# A nanobody against the helices of ZapA

The starting design is a 123-residue nanobody that sits against a mostly helical surface of the cell division protein ZapA from Sphingomonadales.

Target sequence: MNDVKLSLGKRTYTLACAEGEEDHLRHLAGMVDARLAAIGADLMGQTEAKNLLIAALILADEVHEAKKATPTSSDRDDSLADLLETLAERLEKSAAKLERTSQGA

Starting design: QVQLVESGGGLVQPGGSLRLSCAASGFTFSSSYMTWVRQAPGKGPEWIATILISGNTLYDDSTKGRFTISRDNAKNTLYLQMTSLKPEDTALYYCAKPGDYYDKPYGYYPAYRGPGTQVTVSS

Computed backbone of the complex, before any changes:
Amino acid sequence: MNDVKLSLGKRTYTLACAEGEEDHLRHLAGMVDARLAAIGADLMGQTEAKNLLIAALILADEVHEAKKATPTSSDRDDSLADLLETLAERLEKSAAKLERTSQGA
Amino acid sequence: QVQLVESGGGLVQPGGSLRLSCAASGFTFSSSYMTWVRQAPGKGPEWIATILISGNTLYDDSTKGRFTISRDNAKNTLYLQMTSLKPEDTALYYCAKPGDYYDKPYGYYPAYRGPGTQVTVSS
């Protein structure tokens, strides 16, 4: 198990990965980062979860549209999209709870 | 070569309306999602809205339903209809798309954006 550092926006995240998979994970993180850059997101402060959700939804939509055109070999892409949507949902729920608490709603 | 050119900004009174356009070329417009971002002086970029490849739209809460993103794939043009404008909406508005994928080990992938169009909301 090796640690890999992923740069997204102005933040760095560390994940454990199998030896030899670091470059592929950096590649995938670069795809996420391109979507963050397009929306002007730096992931600093309280907007991190929202901006990651937006990036995840953009990527999920791209995968969904690609499946309509070419359903073959899409299982791996579906698994990634499902994972990203799940993570984004958990992050958005956490962010929503924080926003309600801080507003006194 | 990707080009994005915004237009339709200007000076408008509070409560007024503007329709911004983003003319796109150099890529397959209908196969790309598109985003509006604004930047006020001395502040970082602020995401406004995204229109997905599917046609679904995402909006930031800050505009509270006052702004509408749309696109015309036949004209390669993205729009932002703005209504009930407030002085706080004063900013440089630009459209953006993600950069093409590049084979890099990690890090920031560039995005394409236009030079922007200024919107000034003042009495």

Numbering is sequential along each chain, not by an antibody scheme. Target residues are marked ZapA, and all others are the binder's.

CDR1 and the framework cover ZapA Ile39, Ile54 and Ile58, while framework Asp60 forms a salt bridge with ZapA Lys50. CDR2 hydrogen-bonds to ZapA Asp61, and CDR3 lies along ZapA His27 to Ala38. All structures and outcomes here are computed predictions, not laboratory measurements. Each mutant is built from and compared with the current lead, the best design so far.

## CDR2 and CDR1

The first mutant has lysine in place of Ser54, whose backbone and hydroxyl both hydrogen-bond to ZapA Asp61. Carrying it, the nanobody is predicted to be a far weaker binder than the starting design. No reliable pose emerges, but lysine probably cannot reproduce serine's close hydrogen bond, despite its complementary charge.

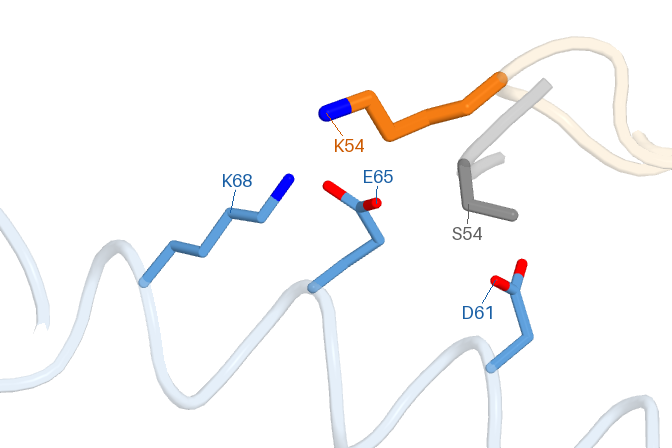
Lysine in place of Ser54 near ZapA Asp61, Glu65 and Lys68, with the old side chain gray, the new one orange and target residues blue. The close-ups each come from a single predicted structure, whose polar contacts are dashed; the text counts only contacts that most of the models share.

Alanine in place of Tyr33 removes a ring that rests against ZapA Arg35, Ile58 and Glu62. With it, the binder is expected to hold ZapA more firmly, and this mutant becomes the current lead. Ala33 still touches ZapA Ile58, the pose shifts, and Pro98 reaches ZapA Arg35. The ring may have prevented a closer fit.

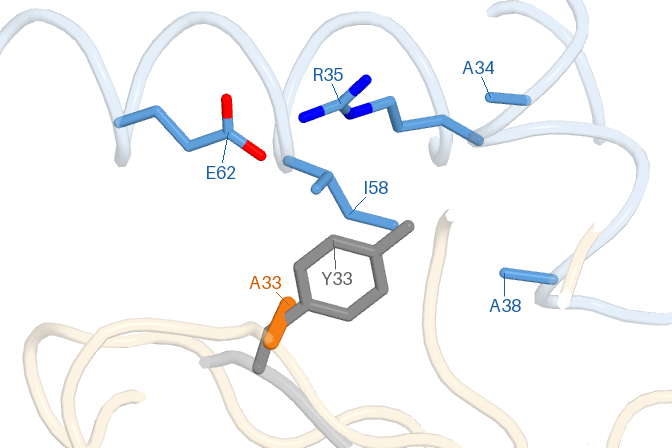
Alanine in place of Tyr33, near ZapA Arg35, Ile58 and Glu62.

## CDR3 and accompanying positions

One mutant combines isoleucine in place of Thr35, aspartate in place of Pro98 and arginine in place of Tyr101. Thr35 touches ZapA Ile39, Pro98 meets ZapA Ala34, Arg35 and Ala38, and Tyr101 meets ZapA His27. Per the model, binding falls. Ile35 adds ZapA Ala38, while Arg101 finds no stable partner. Asp98 and Asp100 form salt bridges with ZapA Arg35 but approach ZapA Glu62. Repulsion and lost packing may outweigh the bridges, though no single substitution can be blamed.

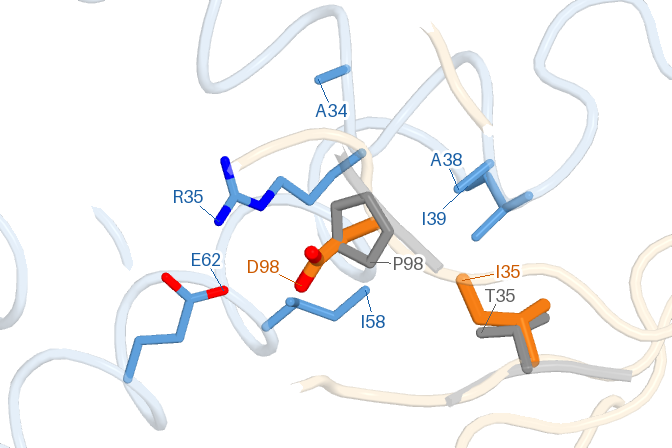
Aspartate in place of Pro98 and isoleucine in place of Thr35, near ZapA Arg35, Ile39 and Glu62.

Leucine in place of Pro98 alone alters the contact with ZapA Ala34, Arg35 and Ala38. This mutant is predicted to bind far less avidly than the current lead. Leu98 misses ZapA Ala34, Ala33 loses ZapA Ile58, and Pro45 loses ZapA Gly40. Proline's compact, rigid ring may help seat the wider interface.

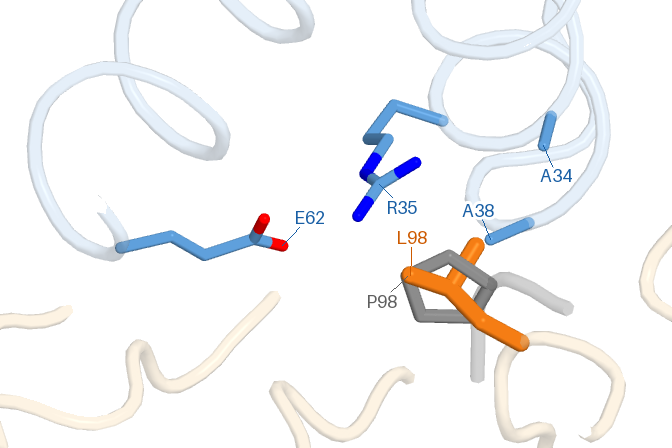
Leucine in place of Pro98, near ZapA Ala34, Arg35 and Ala38.

The same leucine is next joined by glycine in place of Ser54, which contacts ZapA Asp61 and Glu65, and glutamate in place of Tyr109, which grazes ZapA Ala34. The combination greatly weakens predicted affinity. Gly54 keeps only the backbone bond, Leu98 again misses ZapA Ala34, and Glu109 has no lasting contact. Tyr106 gains ZapA Asp23, while Pro45 loses ZapA Gly40. The leucine could suffice to explain the loss, leaving the other effects unresolved.

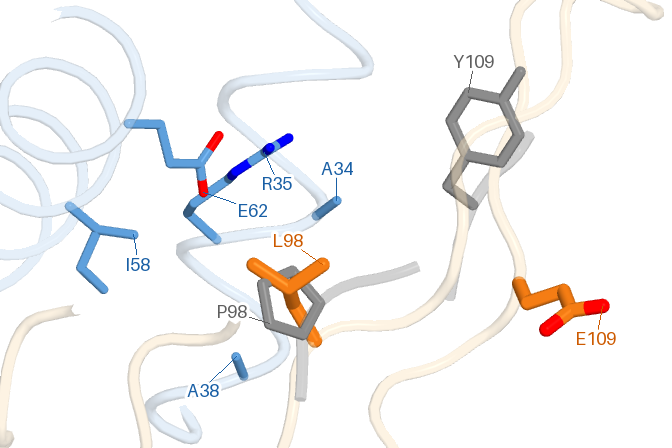
Leucine in place of Pro98 and glutamate in place of Tyr109, near ZapA Ala34, Arg35 and Ala38.

Proline in place of Gly99 changes a residue that brushes ZapA Ala34 and Arg35. Carrying it, the nanobody is expected to bind much like the current lead, which is retained. Pro99 rests on ZapA Ala34 and makes a backbone hydrogen bond to ZapA Arg35, but Pro98 loses ZapA Ala34 and CDR2 contacts rearrange. Gains and losses plausibly cancel.

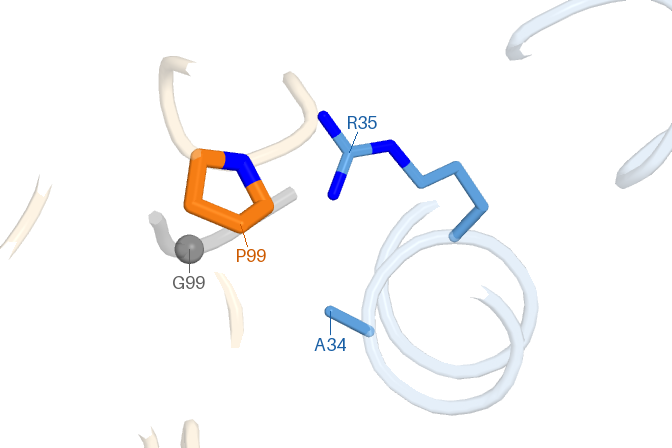
Proline in place of Gly99, near ZapA Ala34 and Arg35.

Phenylalanine in place of Ala111 enlarges a side chain lying against ZapA Ala37 and Ala38. With it, the modelled binder holds ZapA more firmly, and the substitution is carried forward. The partners are unchanged, so the ring probably covers these small hydrophobic residues more fully.

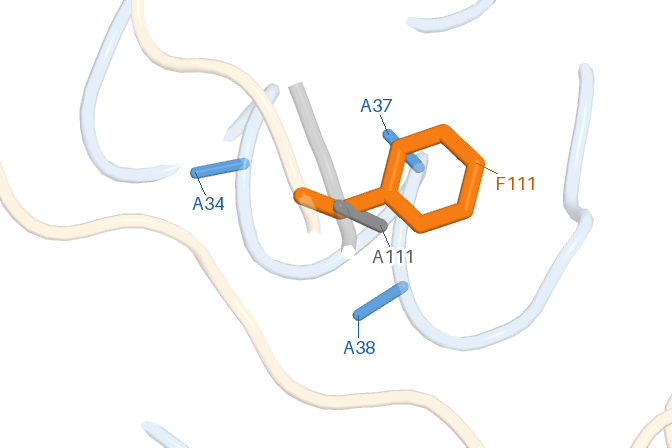
Phenylalanine in place of Ala111, near ZapA Ala34, Ala37 and Ala38.

Leucine in place of Pro98 recurs in this new background, where proline still meets ZapA Ala34, Arg35 and Ala38. Computed binding drops steeply. The pose is too uncertain to interpret, but Phe111 apparently does not relieve the need for proline.

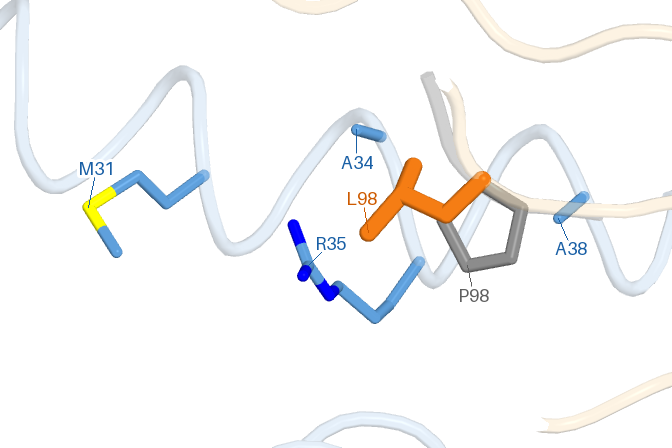
Leucine in place of Pro98, laid onto the earlier design's pose near ZapA Ala34, Arg35 and Ala38.

Glutamine in place of Pro98 brings a polar side chain to the same patch. This mutant is predicted to bind less avidly than the current lead. The pose shifts, and Gln98 hydrogen-bonds to ZapA Glu62 but loses ZapA Ala38. A new polar bond seems a poor exchange for proline's shape.

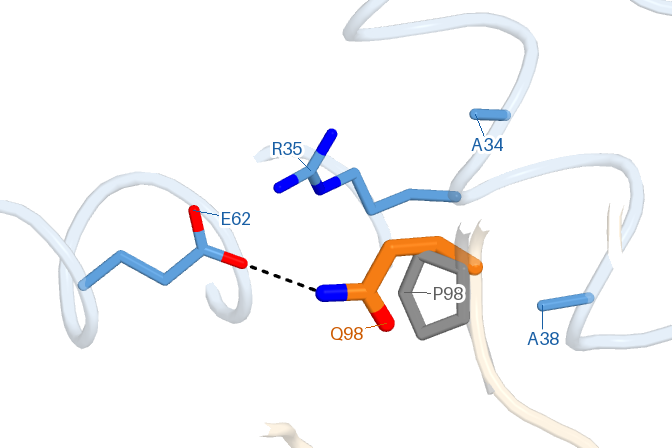
Glutamine in place of Pro98, near ZapA Arg35, Ala38 and Glu62.

Another mutant has aspartate in place of Tyr101, glycine in place of Tyr108 and leucine in place of Pro110. In the current lead, Tyr101 skims ZapA His27, Tyr108 has no stable contact, and Pro110 grazes ZapA Ala34. The set improves predicted affinity and is carried forward whole. Asp101 touches ZapA Met31 and forms a salt bridge with ZapA Arg35, although ZapA Glu62 is close. Leu110 covers ZapA Asp33, Ala34 and Ala37, while Gly108 remains unengaged. Both the bridge and the packing may help, but their contributions cannot be separated.

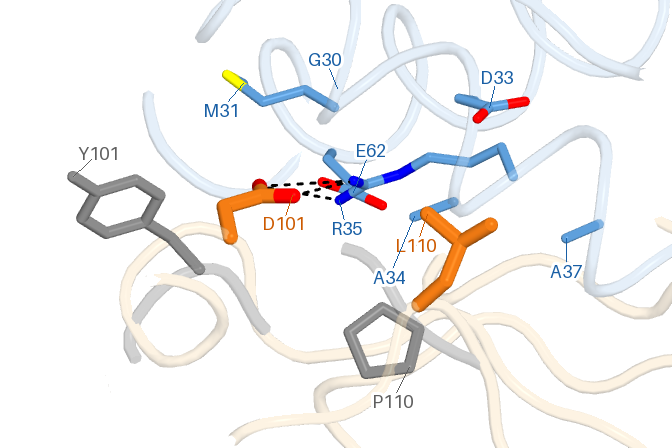
Aspartate in place of Tyr101 and leucine in place of Pro110, near ZapA Met31, Ala34, Arg35 and Ala37.

Asparagine in place of Tyr102 removes a ring now lying against ZapA His27. With it, the binder is expected to hold ZapA about as firmly, and the current lead stands. Asn102 makes no persistent contact, suggesting that the ring contributes little.

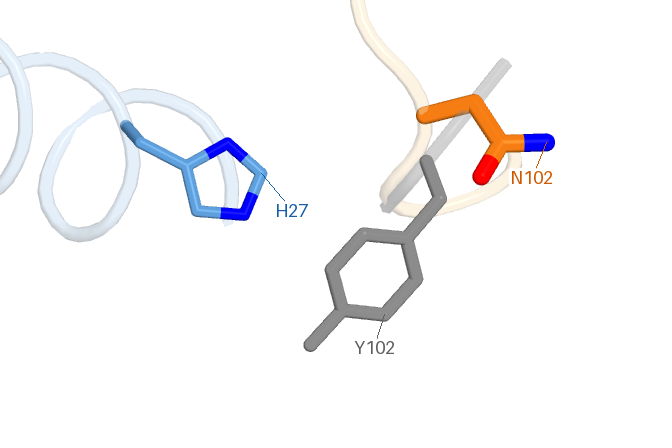
Asparagine in place of Tyr102, near ZapA His27.

## CDR2 against ZapA Ile58

Leucine in place of Thr50 changes a residue touching ZapA Ile58. Per the model, binding declines. Leu50 keeps that contact and Thr35 gains a hydrogen bond to the backbone of ZapA Ala38, but Ala33 loses ZapA Ile58. The added bulk may displace neighbouring contacts.

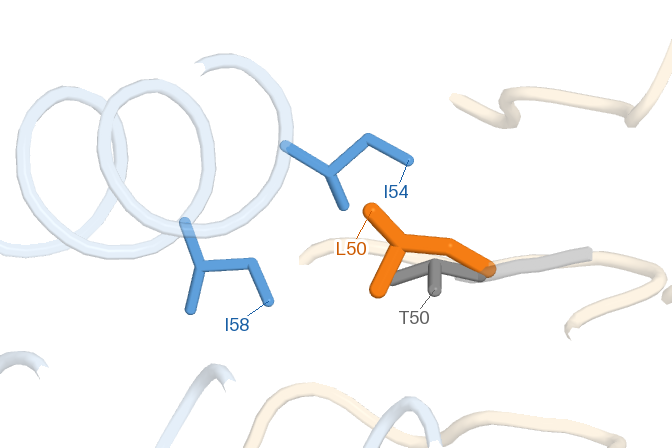
Leucine in place of Thr50 near ZapA Ile54 and Ile58, with the old binder laid onto the new pose.

Methionine in place of Thr50 offers ZapA Ile58 a longer, more flexible partner. This mutant is expected to bind less avidly than the current lead. Met50 also reaches ZapA Ile54, and the Thr35 bond reappears. However, Ala33, Trp47 and Leu58 lose ZapA Ile58, Lys50 and Leu57, respectively. Both substitutions suggest limited room here.

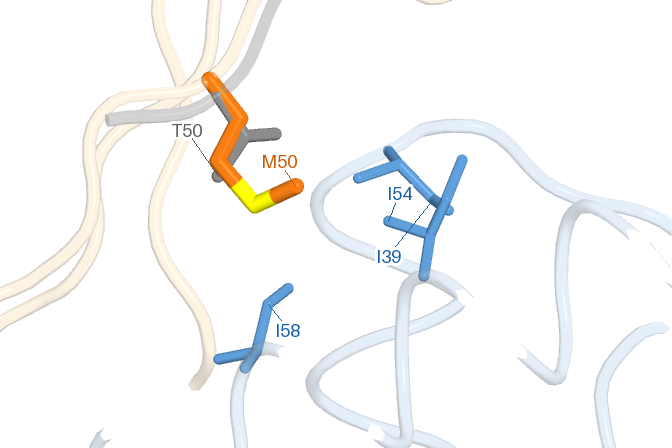
Methionine in place of Thr50, near ZapA Ile39, Ile54 and Ile58.

## CDR3 beside ZapA His27

Aspartate in place of Tyr102 exchanges the ring against ZapA His27 for a short acid. This leaves predicted affinity essentially as is, and tyrosine stays. Asp102 has no steady partner, again suggesting a dispensable contact.

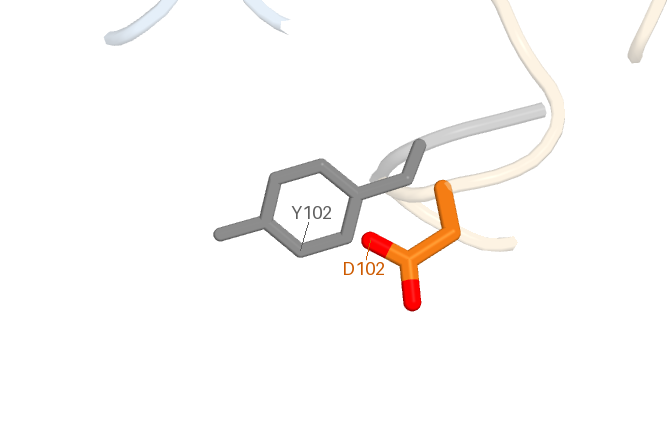
Aspartate in place of Tyr102, with the old binder laid onto the new pose.

Glutamate in place of Tyr102 replaces the same ring with a longer acid. Carrying it, the nanobody is predicted to bind about as well as the current lead, which is kept. Glu102 does not settle against ZapA either, so this position appears peripheral.

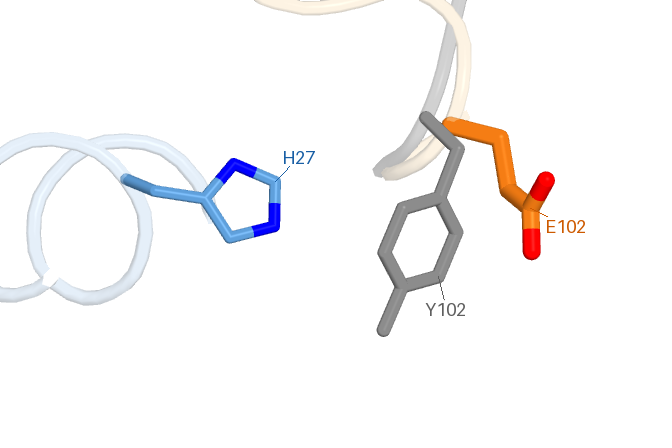
Glutamate in place of Tyr102, near ZapA His27.

## CDR2 and the base of CDR3

This mutant has valine in place of Ser54, tyrosine in place of Leu58 and serine in place of Lys97. Ser54 bonds to ZapA Asp61 and touches ZapA Glu65, Leu58 meets ZapA Leu57, and Lys97 brushes ZapA Ala38. With these substitutions, the modelled binder holds ZapA far less firmly. Val54 loses the hydrogen bonds, while Tyr58 and Ser97 keep their predecessors' partners. CDR3 contacts also change: Tyr102 gains ZapA Met31 and Glu62, Asp101 leaves both, and Pro98 loses ZapA Ala34. The missing hydroxyl is a plausible cause, shared by every Ser54 mutant, but is not isolated here.

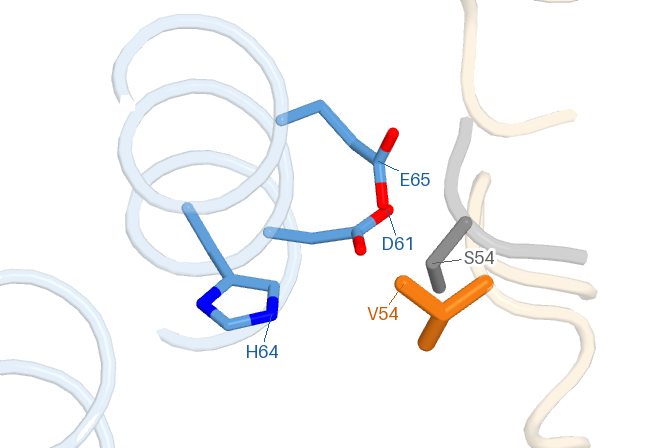
Valine in place of Ser54, near ZapA Asp61, His64 and Glu65.

## The whole interface

The best design carries Ala33, Asp101, Gly108, Leu110 and Phe111. It is predicted to bind far better than the starting design, through a confidently modelled interface.

Final design: QVQLVESGGGLVQPGGSLRLSCAASGFTFSSSAMTWVRQAPGKGPEWIATILISGNTLYDDSTKGRFTISRDNAKNTLYLQMTSLKPEDTALYYCAKPGDDYDKPYGGYLFYRGPGTQVTVSS

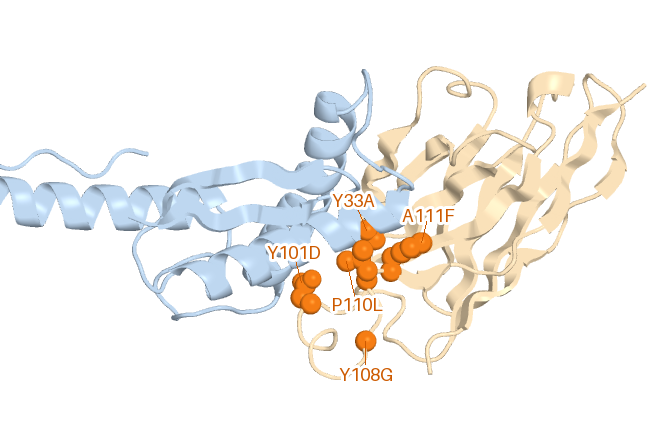
The final complex, with ZapA pale blue, the binder pale orange and side chains that differ from the start as orange spheres.

The predictions favor compact residues at the centre: alanine at 33 and threonine at 50 against ZapA Ile58, and proline at 98 against ZapA Ala34, Arg35 and Ala38. They favor serine at 54, which joins the Ile53 backbone in bonding to ZapA Asp61. Val37, Trp47, Leu52 and Asp60 supply further packing and a salt bridge, though none is varied.

Hydrophobic bulk suits the alanine-rich ZapA surface beneath Phe111, and perhaps Leu110. An acid at 101 may suit ZapA Arg35, although it is supported only in combination. Position 102 tolerates polar and acidic replacements. The predictions argue against replacing Pro98 or Ser54, enlarging Thr50 or keeping tyrosine at 33.